Interviewer: A tryptophan on one of the target's strands stands out at this site. What surrounds it?

Designer: Charged loops and a partly hydrophobic helical face. The target is an MDMPI C-terminal domain-containing protein from Thermomonosporaceae, and the binder is a nanobody. All structures and binding effects here are computed rather than observed.

Interviewer: I'll number each chain sequentially, without an antibody scheme.

The target is: MDDGRTPELRLAALAAHLSARRLDVGLDSRGLRVRKAQAKGHVEDTISCRVRPEDGGRLWYFTSGGEPIAPADRVTDAAVFVLGHLAGEGR

The starting nanobody is: QVQLVESGGGLVQVGGSLRLSCVVSGSVFSILMMGWYRQAPGKRREMVADILSDGYTIYAGSVKGRFTISRDNAKKTSYLQMNNVKPEDTGVYYCRLLSSRQYWGQGTQVTVSS

The predicted pose of the binder on its target:
């Protein structure tokens, strides 16, 4: 349980979900970089994981702009957003 | 095109109540979370409340116990019930929608007067 509480492990869990969906993912000190190759170029974002004070100190995933996505224990919800974001709305 | 339209803002006396609404127009694939943020003059925009698709709610400490967020999925609407308002609640209130993208409304002014 302690291993599941770190931001790095939460990002690794999200990475596993996204890798199963054929996305290029990479972890580094800035967060989880996610990328989808397209016919020309790439669509890319960087997801962070950190404590959300307003939610009792639970870990959350955030957009590169710092907006909350989902609690880190709802990794599937986070993956849904990321997949939709990279594929564009309505794809 | 997706648009968020806030309404219900205005002038309210200290200790009073006000109800804000945010209606989502246009086609969205699914709504994962709806929220309210606010910005007072000279301050950064801050989170007020979020409600997730299953009804789980989160509040900023400064509003907990006084404000209530709710949503009506059939009307694609979120509500912010503001009770026992204080001068520091004055600001522009923005609706946020998280779907396959995030969307912001244009804001509605709330002014708390003595």
């Amino acid at each position: 349980m302690d291993d599941g509480r770190t931001p790095e492990l939460r990002l690794a869990a999200l990475a596993a979900h996204l890798s199963a969906r054929r996305l290029d993912v990479g972890l580094d000190s800035r967060g989880l970089r996610v990328r989808k190759a397209q016919a020309k170029g790439h669509v890319e974002d960087t997801i962070s994981c950190r404590v959300r004070p307003e939610d009792g100190g639970r870990l959350w995933y955030f957009t590169s702009g710092g907006e909350p996505i989902a609690p880190a224990d709802r990794v599937t919800d986070a993956a849904v957003f990321v997949l939709g974001h990279l594929a564009g709305e309505g794809r | 095109q997706v648009q968020l339209v806030e309404s219900g803002g205005g002038l309210v006396q200290v200790g009073g109540s006000l109800r804000l609404s945010c209606v989502v127009s246009g086609s969205v694939f699914s709504i994962l979370m709806m929220g309210w943020y606010r910005q007072a003059p000279g301050k950064r925009r801050e989170m007020v409340a979020d409600i997730l698709s299953d009804g789980y709610t989160i509040y900023a400490g400064s509003v907990k116990g006084r404000f209530t967020i709710s949503r009506d999925n059939a009307k694609k609407t979120s509500y912010l019930q503001m009770n026992n308002v204080k001068p520091e609640d004055t600001g522009v209130y923005y609706c946020r929608l998280l779907s396959s993208r995030q969307y912001w409304g244009q804001g509605t002014q709330v002014t708390v007067s003595s």

For the first trial, how would you categorise Ser100→Asp in the binder's CDR3?

Designer: Affinity-neutral, by prediction. Serine rests against the target's Gly84 and makes a backbone hydrogen bond with its His85. Aspartate loses the former contact but keeps the bond, which needs no particular side chain. The binder's Arg101 also comes near the like-charged Arg91 of the target. Ser100 stays.

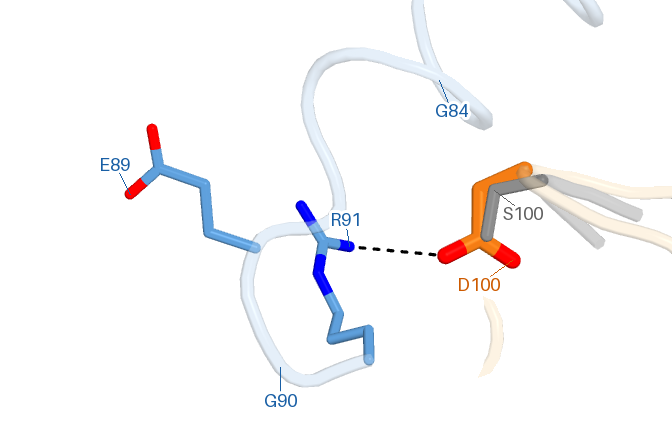
Ser100→Asp near the target's Gly84 and Arg91, with the old side chain gray, the new one orange and target residues blue. In every panel, a dashed line is a polar contact in that particular model; the text counts only contacts that most of the models share.

Interviewer: What happens to binding with Ile58→Lys, in CDR2?

Designer: It probably deteriorates sharply, and the complex can't be modelled reliably. Isoleucine lies against the target's tryptophan, Trp60, and its Glu54 and Asp55. Those acids might seem to invite lysine, but the spot apparently needs compact hydrophobic packing. We keep isoleucine.

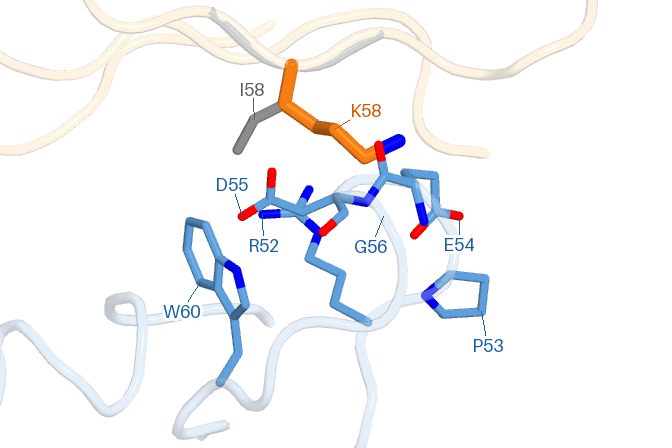
Ile58→Lys laid onto the earlier design's pose, near the target's Glu54, Asp55 and Trp60.

Interviewer: Suppose I order Tyr56→Thr. Is it better or worse than the best design so far?

Designer: Worse, in the prediction, and its placement is uncertain. This CDR2 tyrosine leans on the target's Asp55 and hydrogen-bonds to both Asp55 and Arg58. Threonine also has a hydroxyl but probably lacks the reach, so tyrosine remains.

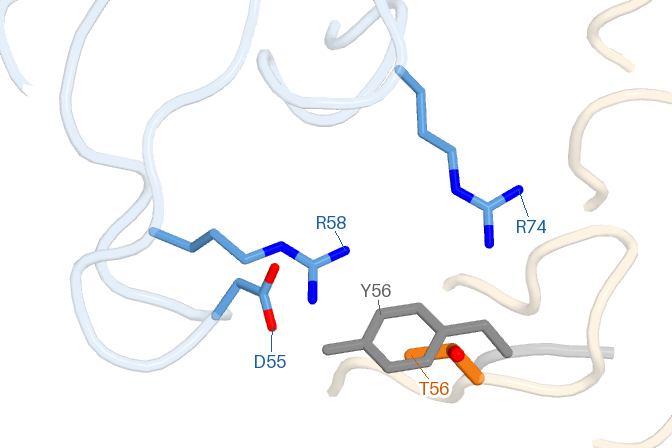
Tyr56→Thr with the target's Asp55, Arg58 and Arg74.

Interviewer: Which category fits Asp50→Met, also in CDR2?

Designer: Strongly affinity-reducing, as modelled, with no dependable docking. Aspartate forms a salt bridge with the target's Arg52. Neutral methionine cannot, which likely leaves that charge without a partner. Asp50 stays.

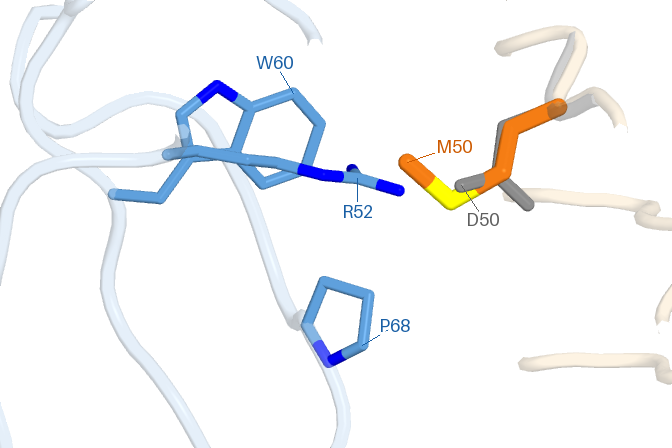
Asp50→Met laid onto the earlier design's pose, beside the target's Arg52, Trp60 and Pro68.

Interviewer: How does binding respond to Arg96→Val in CDR3?

Designer: It probably falls a long way, and again no trustworthy arrangement emerges. Arginine lies against the target's Pro68 and hydrogen-bonds to its backbone. Valine is much shorter and has no side-chain donor, so presumably it does neither job. Arginine is retained.

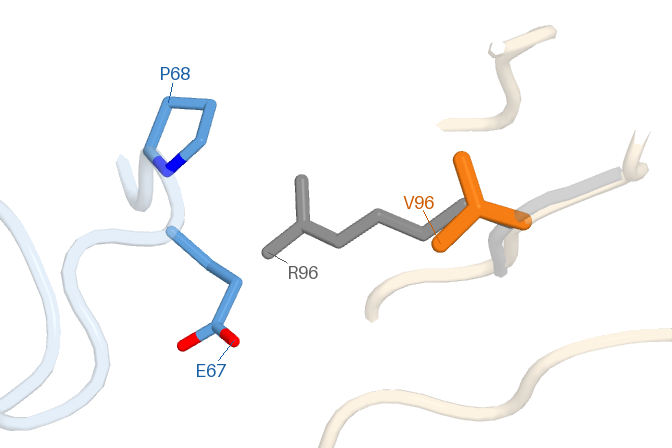
Arg96→Val laid onto the earlier design's pose, by the target's Glu67 and Pro68.

Interviewer: Would Ser99→Gly bind better or worse?

Designer: Better; predicted binding improves, and this becomes the best design so far. Either residue only grazes the target's Phe81, so the contacts don't explain it. Glycine may let CDR3 bend more comfortably.

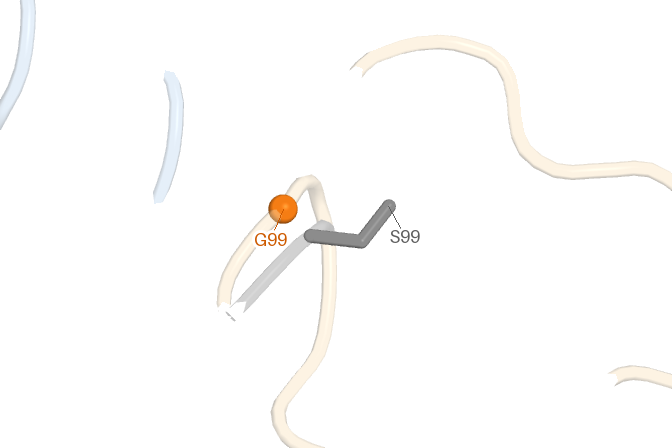
Ser99→Gly, with no target residue close enough to draw.

Interviewer: With Gly99 in place, how do you classify Arg101→Gly?

Designer: Strongly affinity-enhancing, by prediction. Arginine only brushes the target's Phe81, Gly88 and Arg91, and glycine is similarly peripheral, near Phe81, His85 and Glu89. The gains come from its CDR3 neighbours. The binder's Gln102 makes a backbone-to-backbone hydrogen bond with the target's Arg91, while the binder's Tyr103 settles against the target's Gly90 and hydrogen-bonds to its backbone.

Removing a bulky positive side chain and freeing the backbone plausibly lets the target's tail lie alongside the loop. The best design so far now carries both glycines.

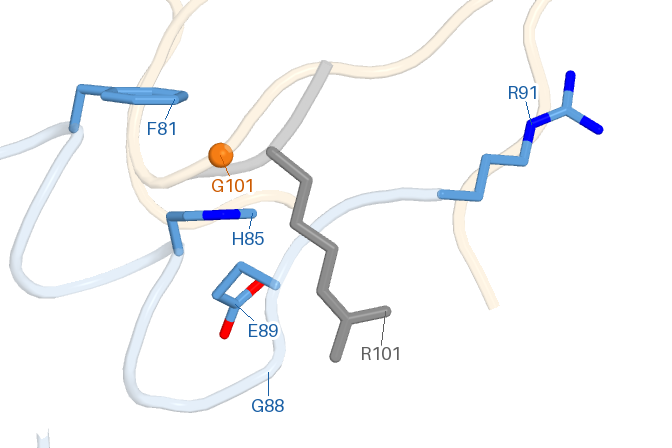
Arg101→Gly with the target's Phe81, His85, Glu89 and Arg91.

Interviewer: What does Tyr59→Asn in CDR2 do to binding?

Designer: It probably stays level. Both residues sit at the fringe of the target's Glu54, so the ring seems to contribute little there. The substitution isn't adopted.

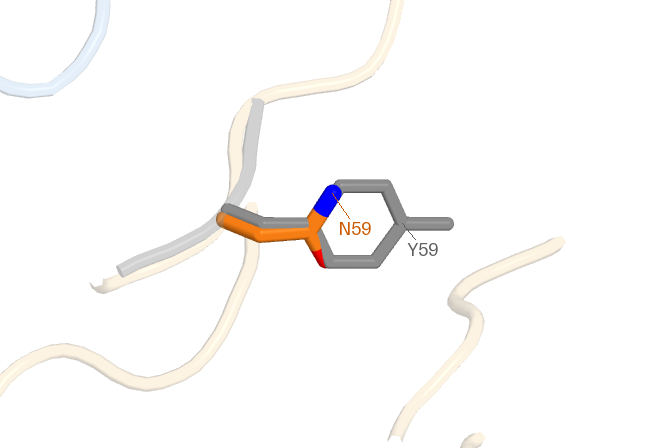
Tyr59→Asn, with no target residue near enough to show.

Interviewer: Is Gly99→Leu worth ordering?

Designer: The prediction says no; binding drops. Like glycine, leucine hardly reaches the target's Val80 and Phe81. Elsewhere, the binder's Leu32, Met33 and Arg96 lose their packing against the target's Val80, Pro68 and Glu67, respectively. The added bulk may shift the loops, so glycine stays.

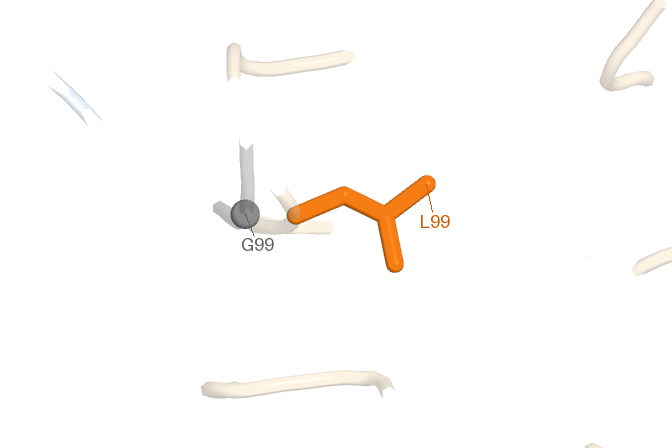
Gly99→Leu, with no target residue within drawing range.

Interviewer: And the category for Gly99→Ser, which restores the original residue?

Designer: Affinity-neutral, as computed. Serine likewise just skims the target's Val80 and Phe81, and the binder's Leu52 picks up a contact with the target's Trp60. Glycine's earlier advantage isn't evident with Gly101 present, so being small may be enough here. Gly99 is still carried forward.

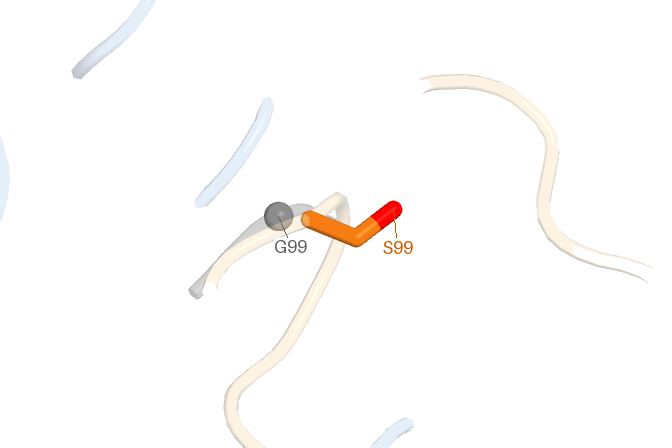
Gly99→Ser, with no target residue close enough to appear.

Interviewer: What happens when CDR1 carries Leu32→Pro?

Designer: Binding probably deteriorates badly. Leucine now rests on the target's helical Asp77 and Val80, whereas proline keeps only Asp77. The binder's Met33 also leaves the target's Pro68, its Ile58 leaves the target's Arg52, and its Ser100 loses the bond to the target's His85. Proline's short, rigid ring may both underfill the spot and distort the loop. Leucine stays.

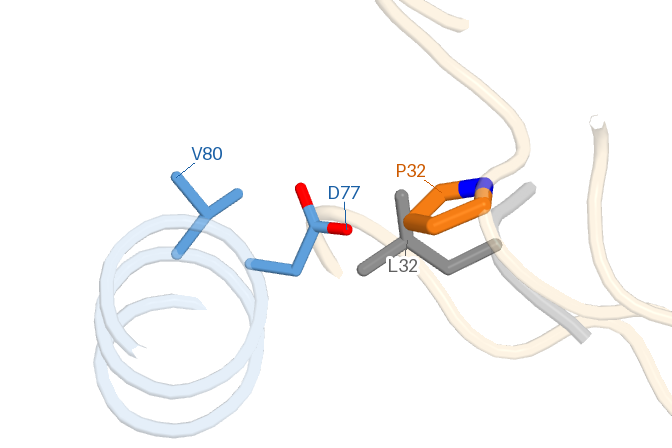
Leu32→Pro against the target's Asp77 and Val80.

Interviewer: Is Gly101→Tyr better or worse than the best design so far?

Designer: Worse; modelled binding drops. Tyrosine makes fuller contact than glycine, lying against the target's His85, Glu89 and Gly90, but the binder's Gln102 loses its backbone bond to the target's Arg91. The new packing apparently doesn't repay that loss, and we keep glycine.

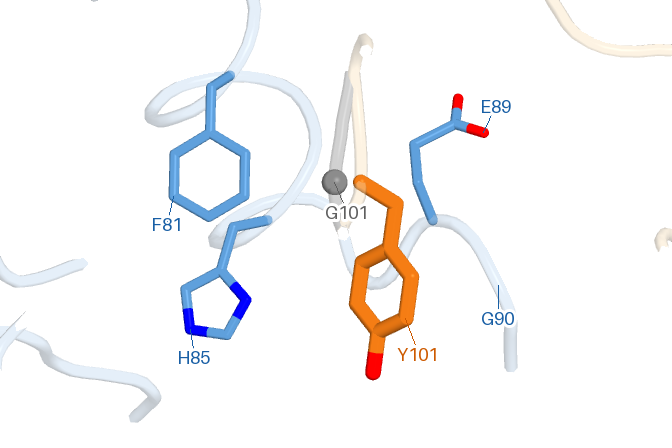
Gly101→Tyr among the target's Phe81, His85, Glu89 and Gly90.

Interviewer: How would you class Gly101→Ala?

Designer: Affinity-reducing, in the prediction. The methyl group meets the target's Glu89, while the binder's Gln102 and Tyr103 lose their hydrogen bonds to the backbone of the target's Arg91 and Gly90. That suggests even a tiny side chain crowds the tail or restricts the loop. Gly101 remains.

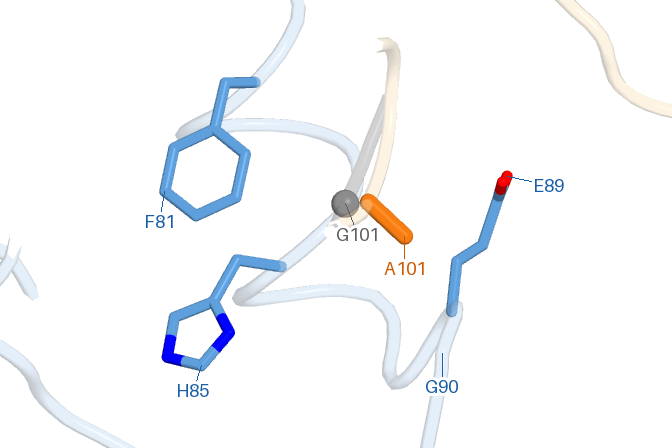
Gly101→Ala near the target's Glu89 and Gly90.

Interviewer: What becomes of binding with Leu32→Ile?

Designer: It probably holds steady. Isoleucine covers the target's Asp77 and Val80 as leucine does, so a similarly sized hydrophobic side chain seems to serve where proline doesn't. Leucine is kept.

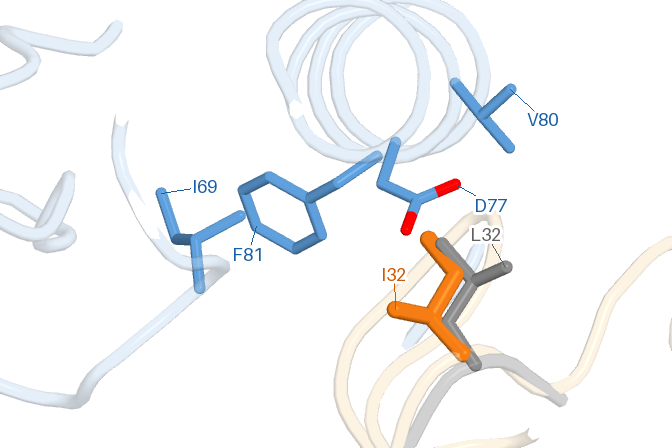
Leu32→Ile with the target's Ile69, Asp77, Val80 and Phe81.

Interviewer: If I order Gly101→Ile, what should I expect?

Designer: Much weaker predicted binding. Isoleucine presses on the target's Gly84, and the binder's Leu32, Met33 and Arg96 come away from the target's Val80, Pro68 and Glu67. A branched side chain may lever the surfaces apart. Glycine stays, having outranked every alternative tried here.

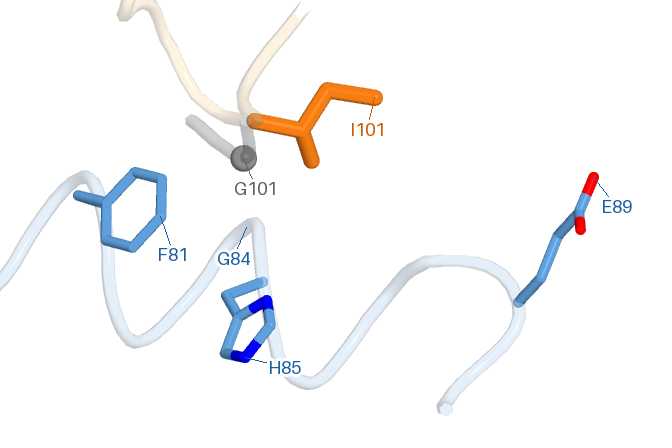
Gly101→Ile near the target's Phe81, Gly84, His85 and Glu89.

Interviewer: Where do you place Leu98→Val in CDR3?

Designer: Affinity-neutral, as modelled. Leucine spans the target's Ile69 and Phe81, while the shorter valine reaches only Phe81. The binder's Met33 loses the target's Pro68, and its Ser100 loses the bond to the target's His85. However, the binder's Gly101 gains a backbone bond with the target's Phe81, which may compensate. Leu98 is retained.

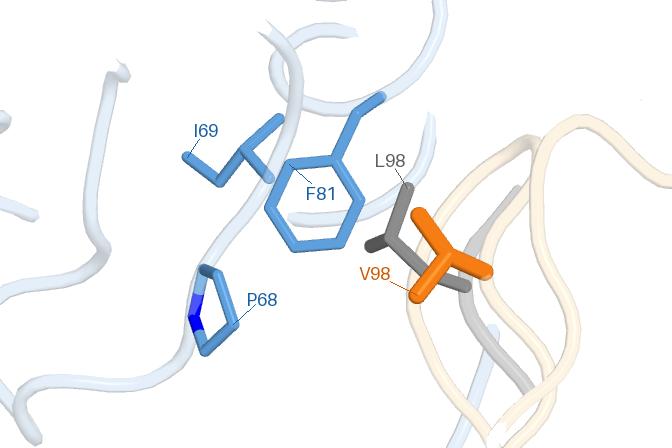
Leu98→Val beside the target's Pro68, Ile69 and Phe81.

Interviewer: Which design comes out best overall?

Designer: The one with Ser99→Gly and Arg101→Gly. It is predicted to bind far better than the start, with a confidently modelled interface.

Its sequence is: QVQLVESGGGLVQVGGSLRLSCVVSGSVFSILMMGWYRQAPGKRREMVADILSDGYTIYAGSVKGRFTISRDNAKKTSYLQMNNVKPEDTGVYYCRLLGSGQYWGQGTQVTVSS

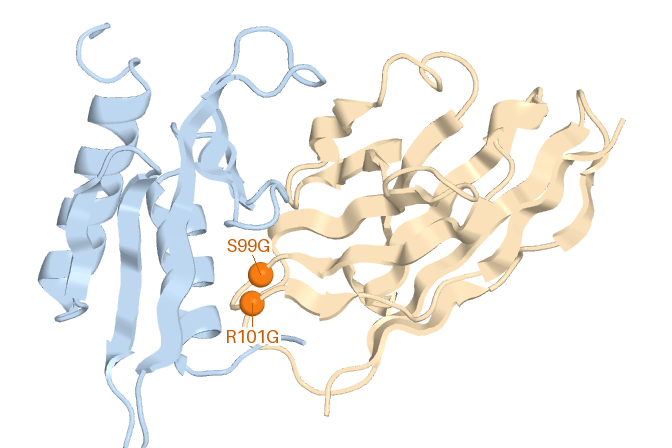
The final complex, with the target pale blue, the binder pale orange and the positions changed from the start as orange spheres.

Interviewer: So what does this target want from a binder?

Designer: In CDR2, the predictions favor an acid at 50 for the target's Arg52, a long hydrogen-bonding aromatic at 56 for its Asp55, and a hydrophobic residue at 58 against its Trp60. They also favor arginine at binder position 96, reaching the backbone of the target's Pro68. Against the target's helical face, leucine or isoleucine suits binder position 32, and leucine or valine suits 98. The binder's Met33 packing on the target's Trp60 and the binder's Asp54 pairing with the target's Arg74 also feature, though neither is varied.

In CDR3, the predictions favor a small residue at 99 and glycine at 101, apparently so that residues 102 to 104 can hydrogen-bond with the target's Gly90 and Arg91. Binder positions 59 and 100 tolerate the one substitution tried at each. They argue against proline at 32, lysine at 58, bulk at 99, any side chain at 101, and giving up the polar contacts at 50, 56 and 96.